Student: The target is an HPt domain-containing protein from Arthrobacter.

Target sequence: MTVQGPYPSYPIDSAVLERFVAETSPEAVTSFVASFVELAPERLRRIRRACTARQTEQAVIALLSLRSSAAMIGADRLVEATSVLLRGLRTVPRPWAMIDDAVDHQLGAAVDEVLPALTGRAGWTA

Starting minibinder: MSEKEEFAEAFLKRLSGSVIQTYLSDPEERKAYKKEIVEEVEKNIPADIVDEAIEIIESKLKKAKENGDDLFYHLFSDILDILKEVREKKKQ

Structure prediction before any mutation:
């Protein structure tokens, strides 16, 4: 079985993106993807800063936003990484050592996996 | 399909494109963007097209709910909220 087209199917579920294309347009989805790629490093930095400062509400807000947009691009591992962190932030007492580790490794890795796949998609639209 | 329905569907595709961009923002920024969208739609889209768009999106929302399609249910709910706010503003 081979992957067809310019976009890898593995870190990104292209079927989800195709459904959004049907409700909007190829141009709108391309713009969304480009914006996601552009914003992702700062969104990750915001989450890291909030967790370092033990600002639970700020971390939850940023994580919910990231998870929602990750779901829209079909990035299942990124959705799971944000969900793990959200569960940890709801746990009392908060397991801050686990949360900090997950931000630096699991979340960081999931973002790093997704961005090259999306950059390829954004670059193929011309 | 009627000319009005065709225009409403094209409008809805453009509106949906604007709405998905707002999902990249945190809740406060998203509220501000949605307010801008309401103002732009009120200015540029006739009331009868807004009414037709509401009918179309209500049908899509019903189908998304029946199918358990949470992502698209959320999208169509947000679009419907915008359209209803526009309709209310046009009555003023």
């Amino acid at each position: 079985m081979t992957v067809q087209g310019p976009y890898p199917s593995y870190p990104i579920d292209s079927a989800v993106l195709e459904r959004f294309v049907a409700e909007t347009s190829p141009e709108a989805v391309t713009s969304f993807v480009a914006s996601f790629v552009e914003l992702a490093p700062e969104r990750l930095r915001r989450i890291r800063r909030a967790c370092t400062a033990r600002q639970t509400e700020q971390a939850v807000i940023a994580l919910l936003s990231l998870r929602s947009s990750a779901a829209m691009i079909g990035a299942d591992r990124l959705v799971e990484a944000t969900s793990v962190l959200l569960r940890g932030l709801r746990t009392v007492p908060r397991p801050w050592a686990m949360i900090d580790d997950a931000v630096d490794h699991q979340l960081g890795a999931a973002v790093d996996e997704v961005l090259p796949a999306l950059t390829g998609r954004a670059g193929w639209t011309a | 399909m009627s000319e009005k329905e065709e225009f409403a569907e094209a409008f809805l595709k453009r509106l949906s494109g604007s709405v998905i961009q707002t999902y990249l923002s945190d809740p406060e920024e998203r509220k501000a963007y949605k307010k801008e969208i309401v103002e732009e739609v009120e200015k540029n889209i006739p009331a009868d097209i807004v009414d037709e768009a509401i009918e179309i999106i209500e049908s899509k929302l019903k189908k998304a709910k029946e199918n358990g399609d949470d992502l698209f249910y959320h999208l169509f709910s947000d679009i419907l909220d915008i359209l209803k706010e526009v309709r209310e503003k046009k009555k003023q």

Tutor: Every structure and every verdict on binding here comes from computation, not from experimental measurement.

Student: What happens with Lys60Tyr in the binder?

Tutor: Predicted binding is much weaker. Lys60, on the binder's third helix, forms a salt bridge with the target's Glu23, and with tyrosine there the complex has no reliable predicted arrangement. A neutral ring cannot replace that charge pairing, which probably contributes to the loss.

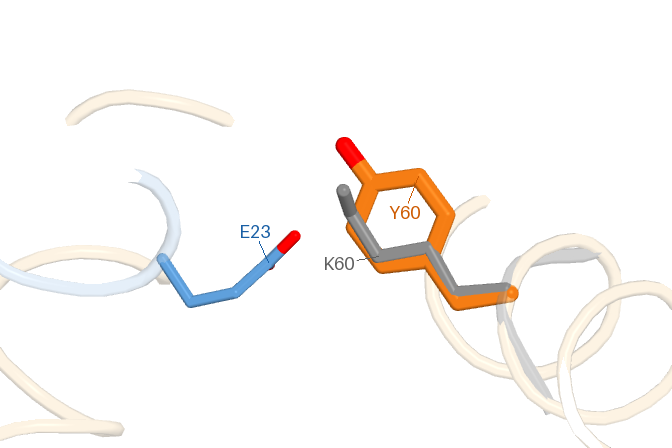
Lys60Tyr is laid onto the earlier design's pose near the target's Glu23, with the old side chain gray, the new one orange and the target blue. Dashes in these pictures mark polar contacts in a single prediction; the text counts only contacts that most of the models share.

Student: Back on the starting design, what about Ile20Val + Leu24Thr?

Tutor: This design is predicted to bind far more weakly. Both changes shrink side chains on the binder's first helix. Position 20 keeps the target's Phe20 and Phe32 but loses Thr24 and Met72, while position 24 keeps Phe32 and Ser35 but loses Phe36. Poorer coverage of this largely hydrophobic patch is the likely cost, though neither change can be blamed alone.

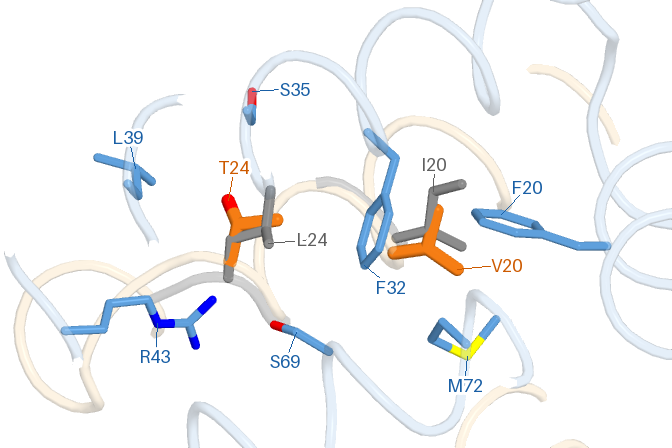
Ile20Val + Leu24Thr is shown with target residues including Phe20, Phe32, Ser35 and Met72.

Student: And Phe72Val?

Tutor: Again, predicted binding is much weaker. From the fourth helix, the binder's Phe72 lies against the target's Arg19, Phe20 and Glu23, whereas valine reaches only Glu23. The binder's Ile20 also loses the target's Phe20 and Met72, suggesting that the ring supports the packing around it.

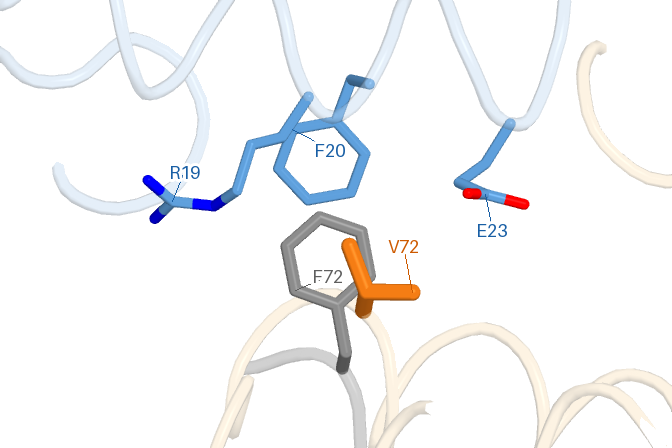
Phe72Val is shown with the target's Arg19, Phe20 and Glu23.

Student: How does Leu24Tyr do?

Tutor: Its predicted binding is weaker. Tyrosine keeps leucine's partners on the target, adds Leu39, Arg43 and Ser69, and hydrogen-bonds to the backbone of Phe32 and Phe36. Elsewhere, however, the binder's Lys13 and Ser25 lose their hydrogen bonds to the target. The larger ring may gain local contacts by unsettling the overall fit.

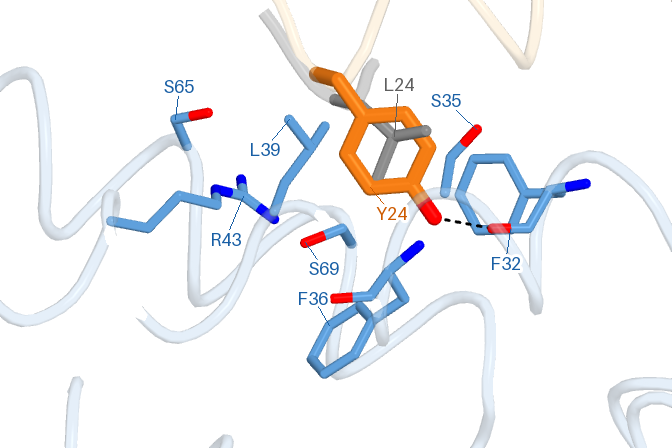
Leu24Tyr is shown with target residues including Phe32, Phe36, Leu39 and Arg43.

Student: What does Leu75Gln do?

Tutor: It weakens predicted binding. Both side chains touch the target's Phe20 from the binder's fourth helix, so the contacts alone do not explain it. Plausibly, a polar amide is a poorer neighbor for that ring than a hydrocarbon is.

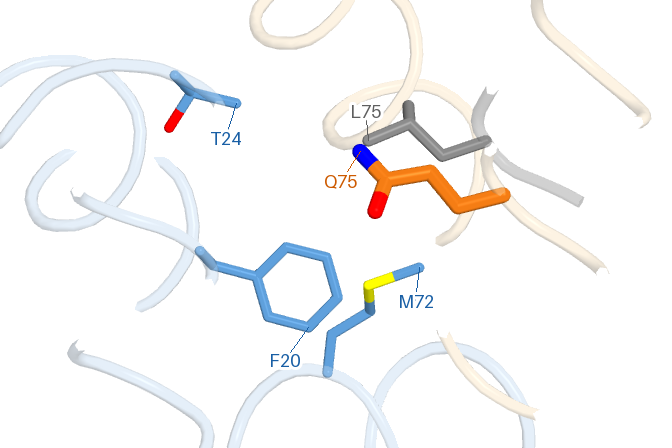
Leu75Gln is shown with the target's Phe20, Thr24 and Met72.

Student: What about Lys13Arg + Leu24Glu?

Tutor: Predicted binding is far weaker, with no dependable placement of the binder. Originally, its Lys13, on the first helix, hydrogen-bonds to the backbone of the target's Ala22, and its Leu24 rests against the target's Phe32, Ser35 and Phe36. Burying a negative charge beside those rings could be costly, but arginine may also contribute.

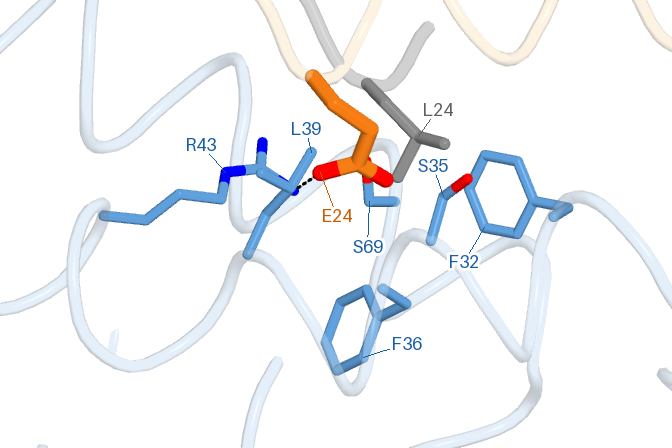
Leu24Glu is shown with target residues including Phe32, Ser35 and Phe36.

Student: And Lys13Val?

Tutor: Binding is predicted to be weaker. Valine only grazes the target's Thr24 and Ser25, giving up lysine's firmer contact with Thr24 and its hydrogen bond to Ala22. The binder's Leu24 gains a backbone hydrogen bond to the target's Ser65, but that apparently does not compensate.

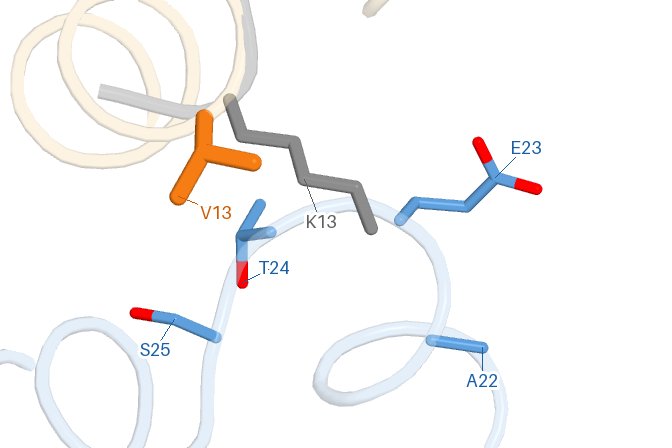
Lys13Val is shown with the target's Ala22, Glu23, Thr24 and Ser25.

Student: How does Gln21Asn + Phe72Tyr compare?

Tutor: Predicted binding is weaker here too. On the binder's first helix, the shorter Asn21 loses glutamine's hydrogen bond to the target's Ser35 and just brushes Phe32. Tyr72 keeps the target's Arg19 and Glu23 but trades Phe20 for Met72, and the binder's Leu75 makes the same trade. Moving off the target's Phe20 may matter, although the two changes cannot be separated.

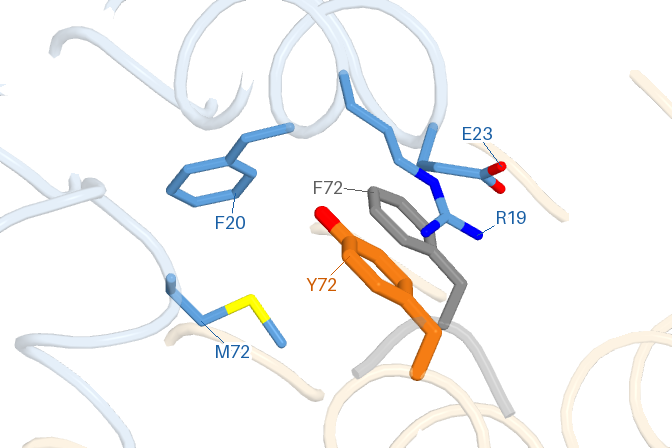
Phe72Tyr is shown with the target's Arg19, Phe20, Glu23 and Met72.

Student: What if the change is Phe72His?

Tutor: Then predicted binding is much weaker. Histidine still meets the target's Arg19 and Phe20 but loses Glu23. Taken with the valine and tyrosine designs, this suggests that the site prefers a ring that is both large and nonpolar.

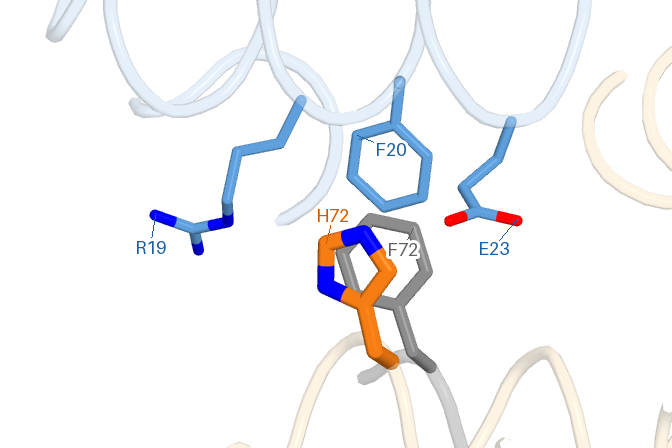
Phe72His is shown with the target's Arg19, Phe20 and Glu23.

Student: And Leu71Ile + Phe72Asp?

Tutor: The prediction is far weaker binding, without a trustworthy arrangement of the complex. The binder's Leu71 had touched the target's Ala71, and its Phe72 the target's Arg19, Phe20 and Glu23. Aspartate removes the ring and could repel that glutamate, while isoleucine's branching may fit the helix less well. Either or both could be responsible.

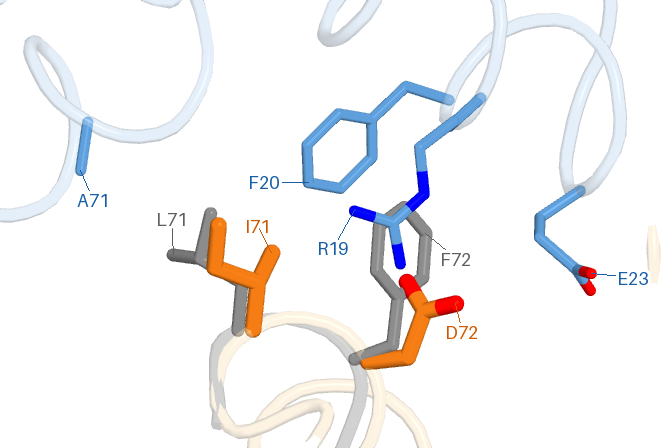
Leu71Ile + Phe72Asp is laid onto the earlier design's pose beside the target's Arg19, Phe20, Glu23 and Ala71.

Student: What comes of Asp26Gln?

Tutor: Predicted binding is about the same. Asp26, in the loop after the binder's first helix, forms a salt bridge with the target's Arg46, whereas glutamine only skims Arg46, Ile61 and Ala62. That bridge seems to add little, perhaps because water competes for the charges. Aspartate stays.

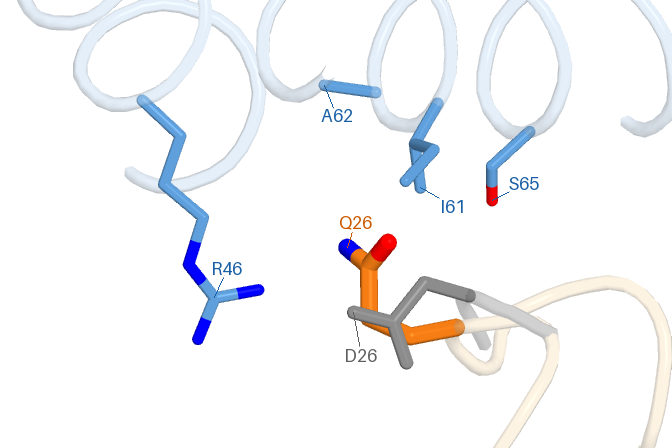
Asp26Gln is shown with the target's Arg46, Ile61, Ala62 and Ser65.

Student: What about Lys13Phe?

Tutor: This makes predicted binding much weaker. The ring lies against the target's Glu23 and Thr24 but cannot donate lysine's hydrogen bond to the Ala22 backbone. As with valine, a hydrophobic side chain seems a poor substitute at this polar spot.

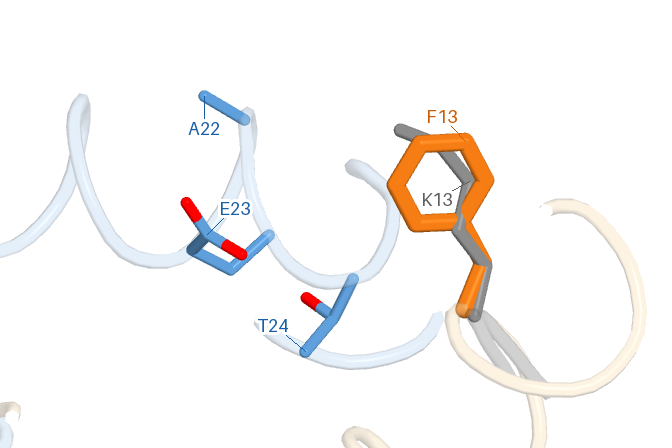
Lys13Phe is shown with the target's Ala22, Glu23 and Thr24.

Student: And Ser25Gly?

Tutor: Predicted binding is essentially unchanged. This binder loop residue hydrogen-bonds to the target's Ser65 through its own backbone, which glycine also does, so the side chain appears dispensable. The starting sequence remains the best design so far.

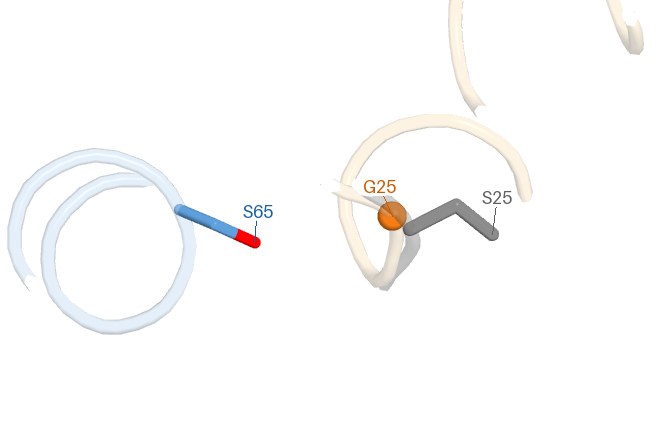
Ser25Gly is shown with the target's Ser65.

Student: How does Gln21Met + Leu75Phe fare?

Tutor: Predicted binding is stronger, making this the best design so far. Met21 gives up the hydrogen bond to the target's Ser35 and instead nestles against Ser31 and Phe32. Phe75, like leucine, touches the target's Phe20, now with a ring. Meanwhile, the binder's Lys13 and Phe72 lose contact with the target's Thr24 and Glu23, respectively. Better hydrophobic packing plausibly outweighs these losses, but the credit belongs to the pair.

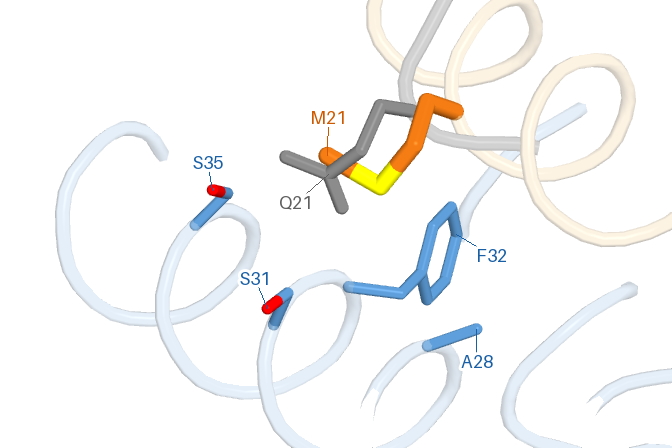
Gln21Met is shown with the target's Ala28, Ser31, Phe32 and Ser35.

Student: Keeping both of those, what does Ile20Phe do?

Tutor: It gives stronger predicted binding and is carried forward in the new best design so far. Isoleucine touches the target's Phe20, Phe32 and Met72, and phenylalanine keeps these while reaching Thr24, Ala28 and Val29. The ring probably fills this hydrophobic hollow more completely. Nearby, the binder's Tyr23 gains contact with the target's Phe32 and a backbone hydrogen bond to Ser69, and the binder's Asp26 gains a hydrogen bond to the target's Ser65.

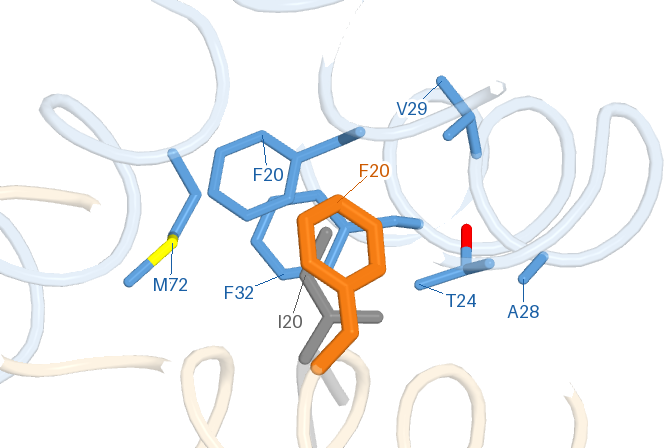
Ile20Phe is shown with the target's Phe20, Thr24, Ala28, Val29, Phe32 and Met72.

Student: On that design, what about Leu71Phe + Phe76Glu?

Tutor: Predicted binding is much weaker, so both changes are dropped. In the best design so far, the binder's Leu71 fits against the target's Val16, Phe20, Ala71 and Met72, and its Phe76 against the target's Glu23. Neither replacement holds a stable contact, and the binder shifts position. Crowding at 71, repulsion between the binder's Glu76 and the target's Glu23, or both could explain it.

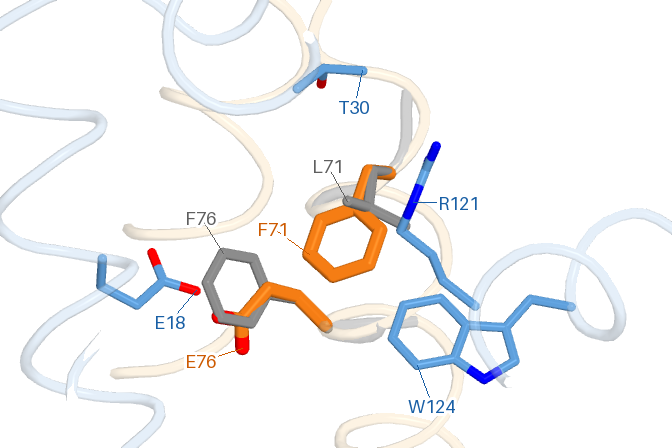
Leu71Phe + Phe76Glu is shown with the old binder laid onto the new pose, near the target's Glu18, Thr30, Arg121 and Trp124.

Student: Which design is best overall?

Tutor: The one carrying Ile20Phe + Gln21Met + Leu75Phe. Its predicted binding is much stronger than that of the starting design, and its interface is modelled with confidence.

Final sequence: MSEKEEFAEAFLKRLSGSVFMTYLSDPEERKAYKKEIVEEVEKNIPADIVDEAIEIIESKLKKAKENGDDLFYHFFSDILDILKEVREKKKQ

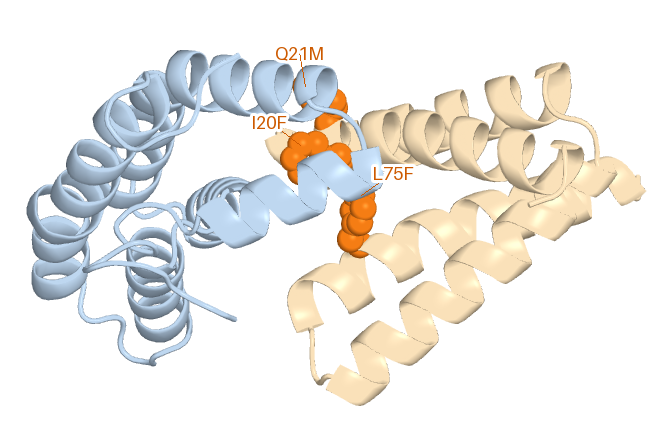
The whole final complex is shown with the target pale blue, the binder pale orange and the side chains that differ from the start as orange spheres.

Student: So what does this target want from a binder?

Tutor: The predictions favor close hydrophobic coverage of the target's Phe20, Phe32 and Met72. On the binder's first helix, that means phenylalanine at 20 and a medium-sized leucine at 24. On its fourth, it means phenylalanine at 72 and a nonpolar side chain at 75. Methionine at 21 and phenylalanine at 75 are favored as a pair, and Leu71 and Phe76 are worth keeping, though neither is changed alone.

Around that core, the predictions favor the binder's Lys13, hydrogen-bonded to the target's Ala22 backbone, and its Lys60, paired with the target's Glu23. The binder's Asp69 also pairs with the target's Arg19, but its importance is untested. Binder loop positions 25 and 26 look more forgiving.

They disfavor smaller, polar or charged replacements in the core, tyrosine at 24, and hydrophobic substitutes for those two lysines. Extra bulk is favored where it appears to fill space while preserving the surrounding fit.